# Swapping nanobody side chains against a bacterial plasmid stabilization system protein

Target, a bacterial plasmid stabilization system protein: MLEIGFKPSFIKQFKQLEKDLRQEVEEKIELLKDKRNHATLKVHKLHGPLPGYWSFSVNYKTKIVFEQSGNEIVLLAIGNHDVYKN

Starting nanobody, numbered sequentially along the chain: EVQLVESGGGLVKPGGSLRLSCAASGFTLDDFHSAWFRQAPGKEREFVSAILVSGRTNYADSVKGRFTISRDNAKNSLYLQMNSLRAEDTAVYYCAAPGPYFADGEWETTLVWGQGTLVTVSS

A model of the two together, with the target as the first chain:
């Protein structure tokens, strides 16, 4: 099982999400801990000049960028159109 | 606004050392992967070293054991310590960050680049 870490800025974003989306994010993070779920989560490496950025899908509108190294994942940021409270 | 400013370049003899600095403004450097790239005249910009959000480091094979990347979060600055310099290290060195950003339903990895600092290794 992979170990999951969180950037403080990720936690701030997470707390600003609507309740249903927060719950969905939590469920997908639990799935992410097991590499067997990575295909379903659409885990993939981002293209570009910097190494070490990965993404997974929470749902069709919401994707999380993270770094992965060895047995560790650090969640960096949440991307979504218009999902933050207020 | 988001800016990266490199400094510390200069002329140095083979076997010498230089320390490059990159001051970041408009964003927190610690929230992103950061990197050094270099470009010699007539060549494509090439990867030198990166430091990930976790603090893990990566190096191009050509610089392993000679160059060290580091970050000072209090100063919001990225560094490259270059030891045992060789003529082939002559290049303009660039720092790059913040990327990635989210647009149109996808994460993009477009980077902000600094202006570059020239390192010349010559007798």
């Amino acid at each position: 099982m992979l170990e999951i870490g969180f950037k403080p800025s990720f936690i701030k974003q997470f707390k600003q999400l609507e309740k249903d989306l927060r719950q969905e994010v939590e469920e997908k993070i639990e799935l992410l801990k097991d590499k067997r779920n990575h295909a379903t989560l659409k885990v993939h490496k981002l293209h570009g000049p910097l190494p070490g950025y990965w993404s997974f899908s929470v749902n069709y509108k919401t994707k999380i960028v993270f770094e992965q190294s060895g047995n560790e994942i650090v969640l960096l940021a949440i991307g979504n159109h218009d999902v933050y409270k207020n | 606004e988001v800016q990266l400013v490199e400094s510390g370049g200069g002329l140095v003899k083979p076997g010498g050392s230089l320390r490059l600095s990159c001051a970041a403004s408009g964003f927190t450097l610690d929230d992103f992967h950061s990197a050094w790239f270099r470009q010699a005249p007539g060549k494509e910009r090439e990867f030198v070293s990166a430091i990930l959000v976790s603090g893990r480091t990566n190096y191009a094979d050509s610089v392993k054991g000679r160059f060290t990347i580091s970050r000072d979060n209090a100063k919001n600055s990225l560094y490259l310590q270059m030891n045992s310099l060789r003529a082939e290290d002559t290049a303009v060195y660039y720092c790059a960050a913040p990327g990635p950003y989210f647009a149109d339903g996808e994460w993009e990895t477009t980077l902000v680049w600094g202006q570059g600092t020239l390192v010349t290794v010559s007798s």

All structures and effects on binding described here are computed predictions, not laboratory measurements.

## The three CDR loops

The first step swaps H to N at position 33 and R to S at position 56 of the binder, and is predicted to destabilize the complex. In CDR1, H33 lies against target G52, Y53 and E67 and hydrogen bonds to the G52 backbone, while R56 in CDR2 bonds to target S69. The variant cannot be placed reliably on the target, so its contacts are unknown and neither swap can be singled out. The starting design remains the template, the design on which the next step is made.

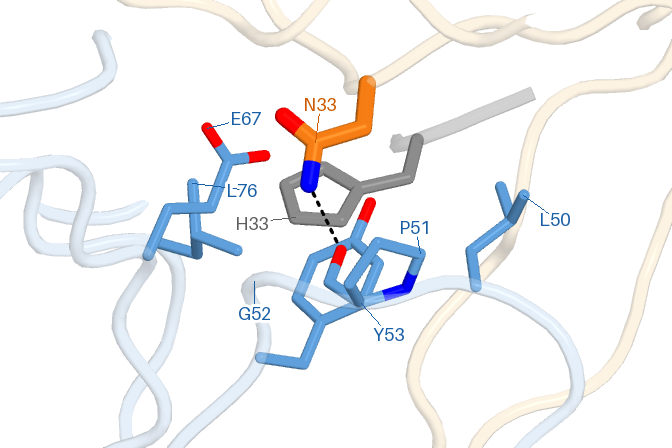
H to N at position 33 is shown near target G52, Y53 and E67, with the old side chain gray, the new one orange and target residues blue. Throughout, dashed lines are the polar contacts of just the one model drawn; some don't hold up in repeat predictions, and the text doesn't count them.

Swapping F to N at position 102 is predicted to diminish binding. This CDR3 phenylalanine rests on target K63, G79 and N80. The model gives no dependable placement for the variant, so we can only infer that a small polar amide is a poor substitute for a broad nonpolar ring.

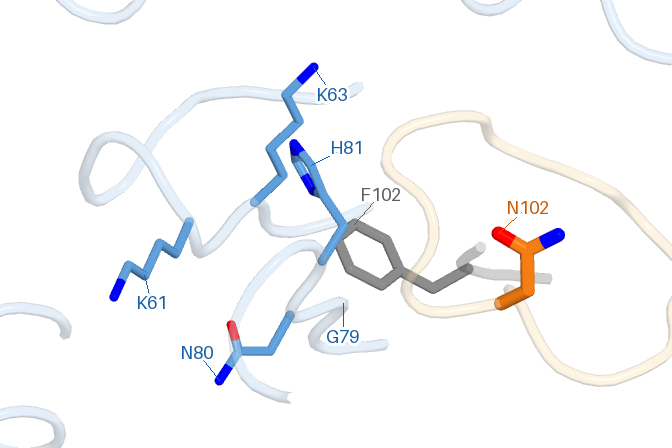
F to N at position 102 is shown beside target K63, G79, N80 and H81.

Next come L to R at position 52 and G to I at position 99, together predicted to boost binding greatly. In CDR2, L52 only grazes target P51 and E67, whereas R52 settles against E67. A positive side chain suits that acidic neighbor, although no salt bridge appears. In CDR3, G99 brushes target Y53 and I99 has no lasting target contact, but the adjacent P98 gains packing against Y53. Isoleucine allows fewer backbone shapes than glycine and may steady the loop. The credit cannot be divided, and both swaps enter the template.

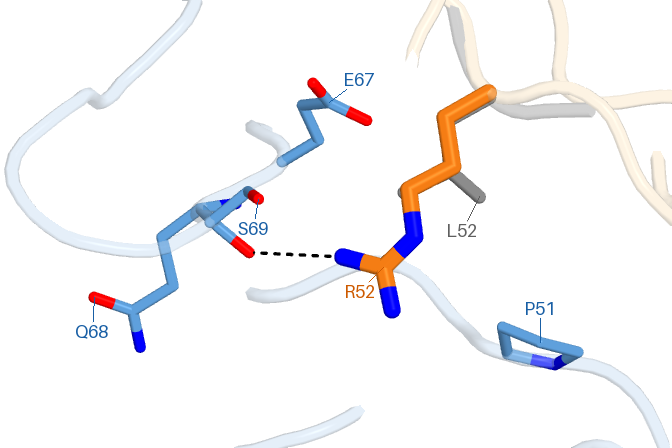
L to R at position 52 appears with target P51, E67, Q68 and S69.

With S to G at position 54, predicted binding is essentially unchanged. This CDR2 serine hydrogen bonds to target E67 through both backbone and side chain, and glycine keeps no steady contact. Such bonds may bring little net gain when water can take their place. The template keeps S54.

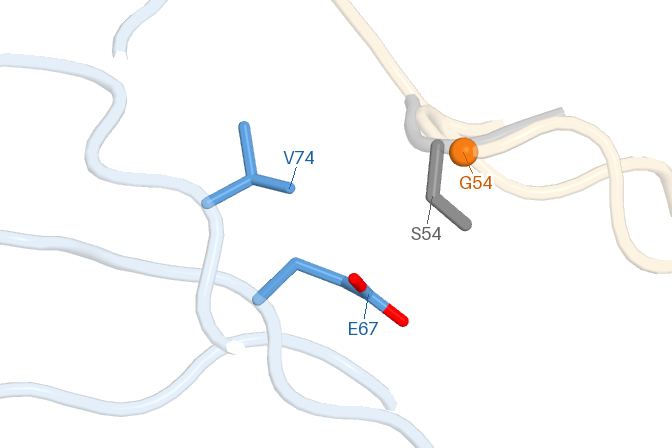
S to G at position 54 is shown near target E67 and V74.

## CDR3 and the target surface around K63 and H81

The pairing of F to D at position 102 with D to S at position 104 is predicted to destabilize the complex severely. In the current template, F102 covers target G79, N80 and H81, of which aspartate reaches only H81. Position 104 skims H81 before and after. Replacing a broad ring with a short charged group is the likelier cause, though this step does not isolate it. Neither swap is kept.

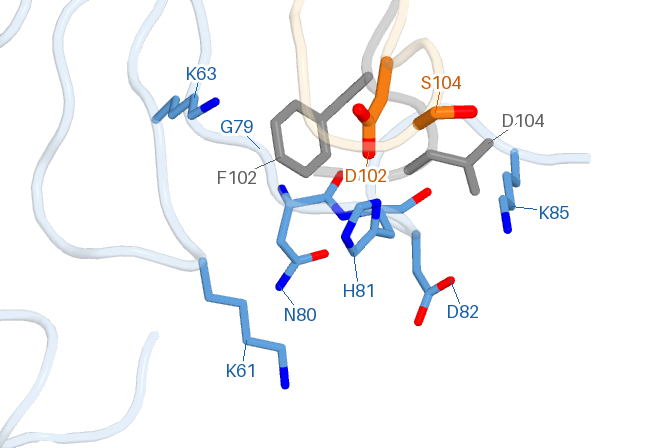
F to D at position 102 and D to S at position 104 appear near target G79, N80 and H81.

Binding is predicted to diminish with P to L at position 98 and F to L at position 102. Like proline, L98 lies against target L50 and Y53 and makes a backbone hydrogen bond to Y53. L102 holds target G79 and N80 but no longer reaches H81. Elsewhere, binder G105 loses its backbone bond to H81, and binder T109 gains contact with target L46. The visible losses cluster near position 102, and the template stays as it is.

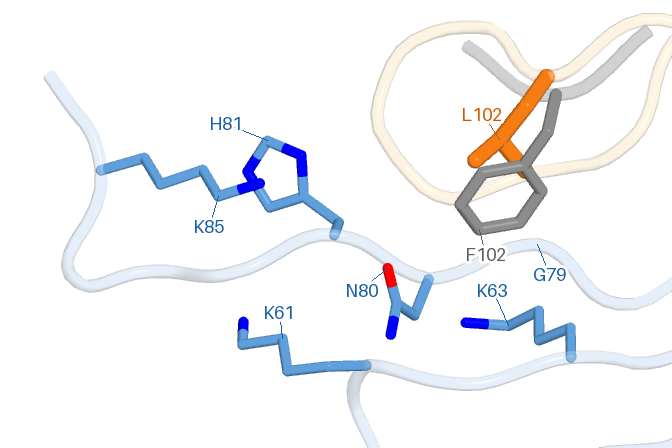
F to L at position 102 is shown beside target G79, N80 and H81.

A step combining Y to W at position 101 and E to D at position 106 is predicted to destabilize the complex. Neither aromatic residue at 101 engages the target steadily, and D106 preserves the salt bridge to target K63. Binder G105 again loses its bond to target H81, but the contacts offer no clear explanation. Both swaps are dropped.

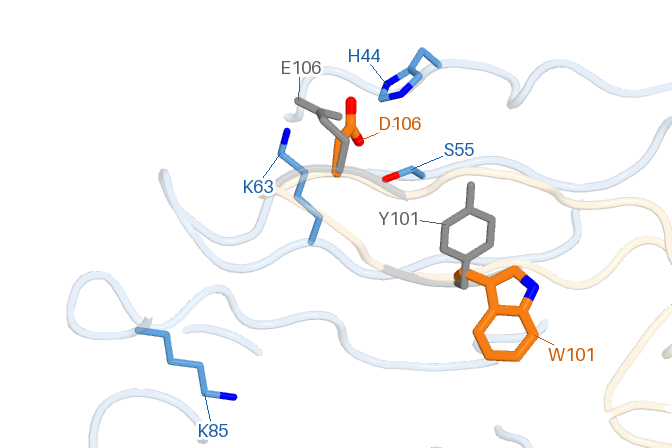
E to D at position 106 and Y to W at position 101 appear with target H44, S55, K63 and K85.

Swapping R to H at position 52 and W to Y at position 107 is predicted to diminish binding. H52 only brushes target P51 and E67, giving up arginine's closer fit to E67. W107 sits among target L46, K63, V65, A77, I78 and G79 and hydrogen bonds to the K63 backbone. Tyrosine occupies much the same site, trading A77 for I64 and bonding to the I78 and G79 backbones instead. Binder E106 also loses its salt bridge to K63. Either swap could contribute, and neither is kept.

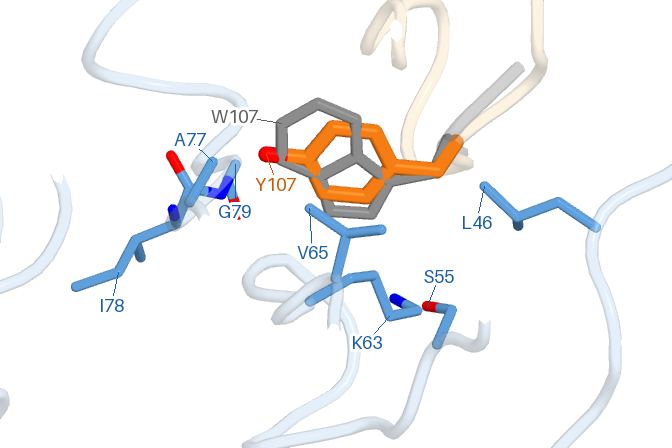
W to Y at position 107 is shown among target L46, K63, V65, A77, I78 and G79.

## CDR1 and CDR2 beside target Y53 and S69

Together, R to K at position 56 and A to L at position 103 leave the predicted stability of the complex about the same. Lysine, also long and positive, retains arginine's packing and hydrogen bonding with target S69 and adds a bond to its backbone. Position 103 has no regular target partner in either form. Binder G105 loses its bond to target H81 without evident cost, which suggests that this bond is dispensable. The template is unchanged.

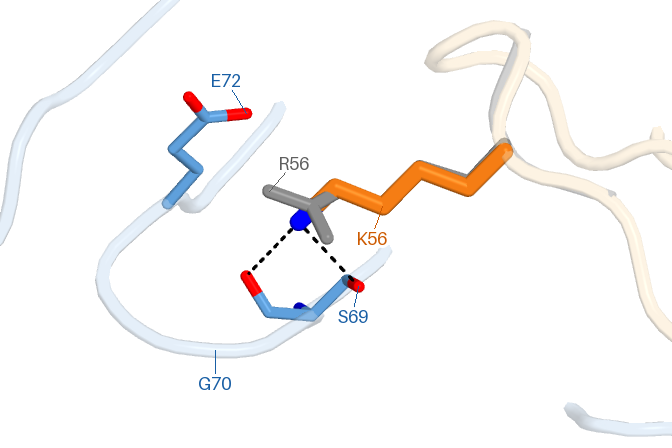
R to K at position 56 appears beside target S69, G70 and E72.

The swap of H to W at position 33 is predicted neither to boost nor to diminish binding appreciably. Tryptophan keeps contact with target G52 and Y53, including the backbone bond to Y53. It gives up the bond to G52 and the contact with E67, but reaches target L50, while binder V53 picks up packing against E67. The gains may offset the losses. H33 stays in the template.

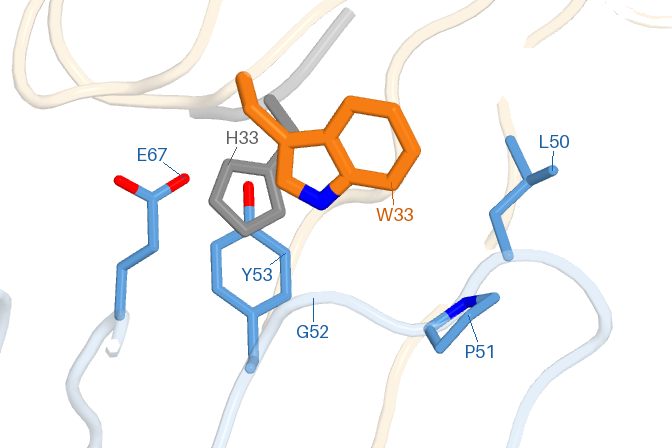
H to W at position 33 is shown with target L50, G52, Y53 and E67.

## Along CDR3 and its neighboring loops

The next step, R to Y at position 56 with G to P at position 105, is predicted to destabilize the complex. Y56 hardly reaches target S69 and makes no hydrogen bond to it. P105 keeps the backbone bond to target K63 but loses the one to H81, consistent with proline lacking a backbone NH. New contacts from binder D104 to target H81 and from binder E106 to target H44 apparently do not compensate. The cost could lie with either swap, and both are set aside.

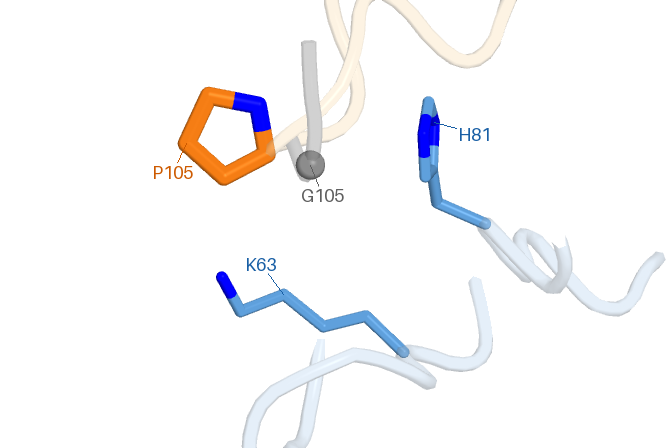
G to P at position 105 appears near target K63 and H81.

On its own, W to Y at position 107 is predicted to diminish binding. Tyrosine still meets target L46, K63, V65 and G79 and adds I64, but loses A77 and I78. Its hydrogen bond goes to the backbone of G79 instead of K63, and the salt bridge from binder E106 to K63 again disappears. Both tyrosine variants suggest that the larger indole fits this mostly nonpolar site better and places its donor more suitably. W107 is retained.

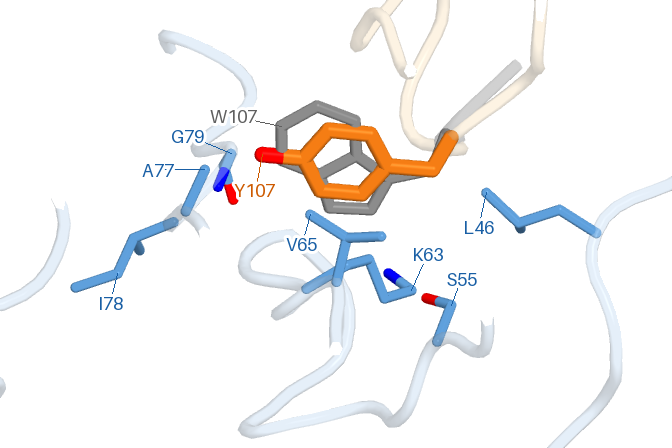
W to Y at position 107 is drawn with target L46, S55, K63, V65 and G79.

Predicted binding holds roughly level with F to L at position 32 and P to L at position 98. In CDR1, F32 grazes target Y53, and L32 grazes K7 as well. L98 preserves proline's contacts with target L50 and Y53. Around them, binder D30 gains packing on target K7 and binder V53 on target E67, while binder H33 shifts its packing from target G52 and E67 to L50. Binder E106 loses its salt bridge here too, so that loss alone may not explain the tyrosine results. Neither swap is adopted in this step.

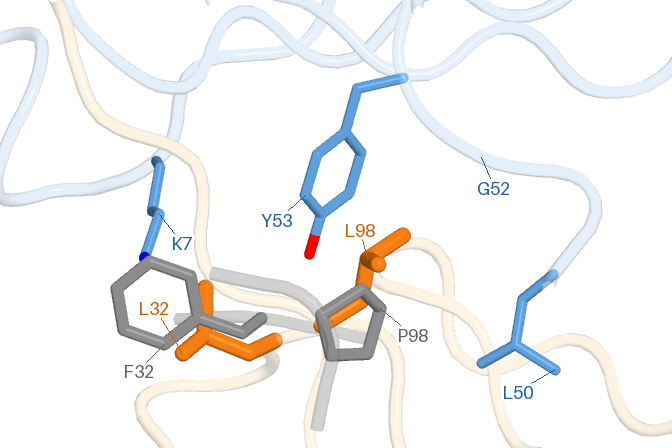
P to L at position 98 and F to L at position 32 appear with target K7, L50, G52 and Y53.

Made alone, F to L at position 102 is predicted to destabilize the complex severely. Leucine touches target G79 and N80 but falls short of H81, which phenylalanine also covers. Since both side chains are nonpolar, hydrophobicity alone seems insufficient here, and the ring's reach and flat face probably matter. The template keeps F102.

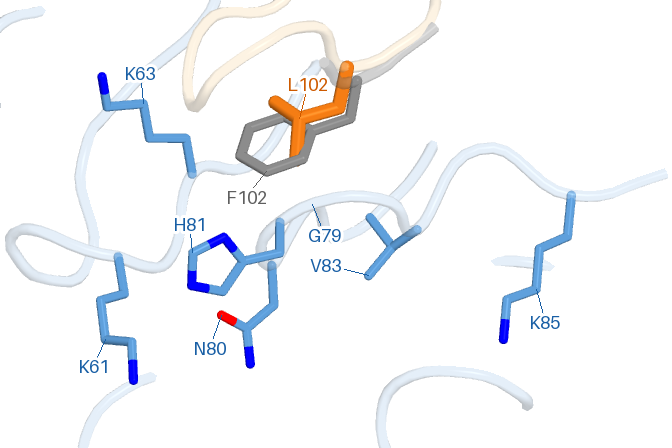
F to L at position 102 is drawn with target K63, G79, N80 and H81.

Swapping D to T at position 104 makes little difference to predicted binding. Either residue has only a glancing contact with target H81, so the negative charge appears to contribute little. The template keeps D104.

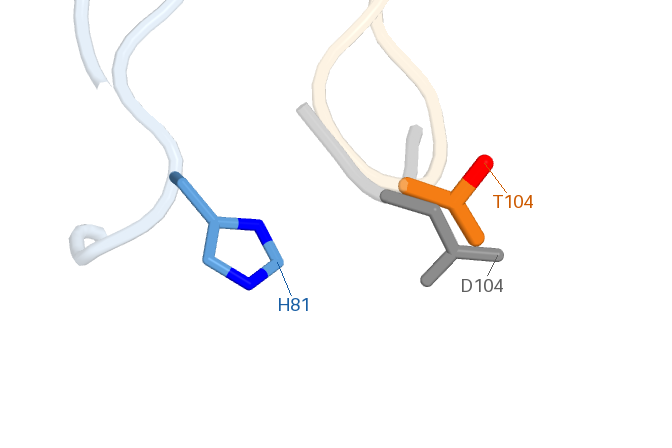
D to T at position 104 is shown beside target H81.

The combination of V to D at position 53 and G to H at position 105 is predicted to diminish binding sharply. In CDR2, V53 nestles against target K7 and L76. Aspartate loses L76 and brings its negative charge close to that of target E67, while binder D30 loses a salt bridge to K7. H105 keeps the backbone bond to target K63 and leans on H81 instead of bonding to it. Binder E106 and W107 gain contacts with target H44 and S55, respectively. Charge repulsion and lost nonpolar packing are plausible causes, though the histidine may share the blame. Neither swap is carried forward.

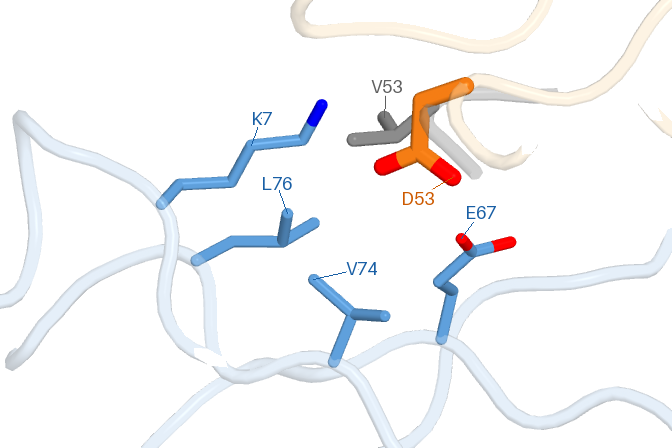
V to D at position 53 appears among target K7, E67, V74 and L76.

By itself, P to L at position 98 is predicted to stabilize the complex. Leucine retains the packing against target L50 and Y53 and the backbone bond to Y53, and binder T109 gains contact with target L46. The contacts change too little to settle the reason, but a larger nonpolar side chain or a freer backbone may improve the fit. In the earlier pairings, the accompanying swaps at 102 and 32 presumably masked this benefit. L98 joins the template.

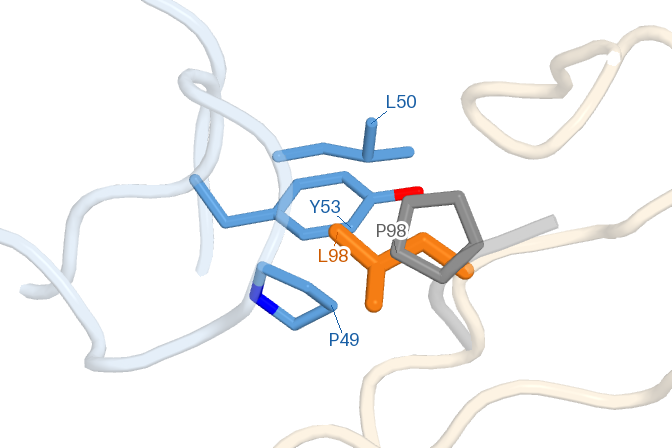
P to L at position 98 is shown near target P49, L50 and Y53.

The swap of F to H at position 102 is predicted to diminish binding greatly. In this template, F102 lies against target K63, G79, N80 and H81, and histidine keeps all but K63. Its ring is smaller and more polar, which suggests that being aromatic and reaching H81 are not enough without a broad nonpolar face. F102 stays.

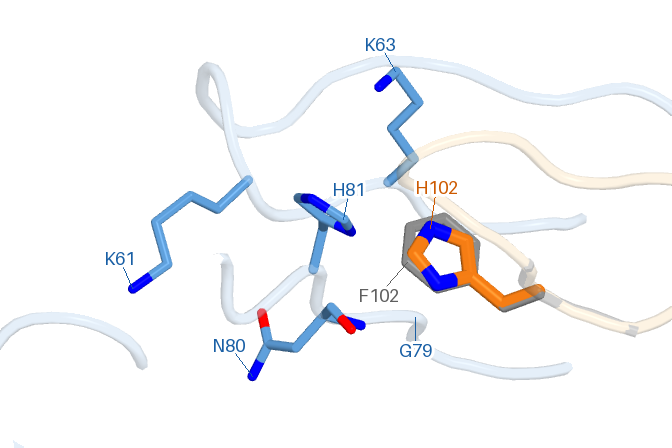
F to H at position 102 appears beside target K63, G79, N80 and H81.

## The interface as a whole

The best design overall carries L to R at position 52, P to L at position 98 and G to I at position 99. Together these swaps are predicted to boost binding greatly over the start, and the interface is modelled with confidence.

Final nanobody: EVQLVESGGGLVKPGGSLRLSCAASGFTLDDFHSAWFRQAPGKEREFVSAIRVSGRTNYADSVKGRFTISRDNAKNSLYLQMNSLRAEDTAVYYCAALIPYFADGEWETTLVWGQGTLVTVSS

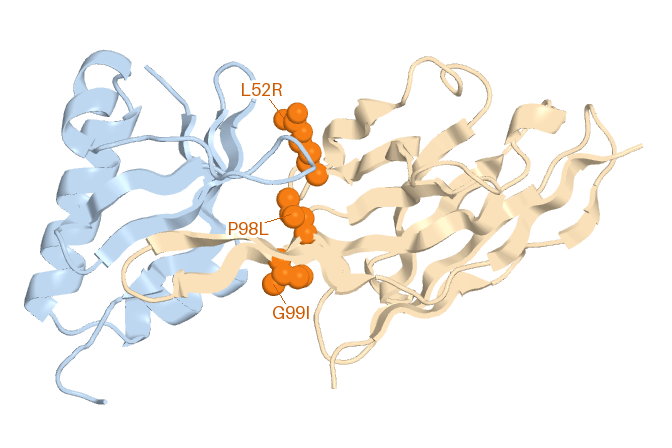
The whole final complex is shown with the target pale blue, the binder pale orange and the side chains that differ from the start as orange spheres.

The predictions favor a CDR3 built around large nonpolar side chains: phenylalanine at 102 against target K63 and G79 to H81, tryptophan at 107 among target L46, K63, V65 and A77 to G79, and leucine at 98 against target L50 and Y53. They also favor arginine at 52, beside target E67, together with isoleucine at 99, although these were introduced only as a pair.

Supporting contacts come from binder D31, which forms a salt bridge with target K7, and binder V53, which meets target K7 and L76. Histidine or tryptophan serves at binder position 33, and arginine or lysine at 56. Positions 54, 103 and 104 appear to allow some freedom.

Above all, the predictions argue against smaller or more polar residues at 102 and against tyrosine at 107. Less certainly, because the evidence comes from paired swaps, they discourage giving up the long positive side chain at 56 or placing an acidic residue at binder position 53, close to target E67.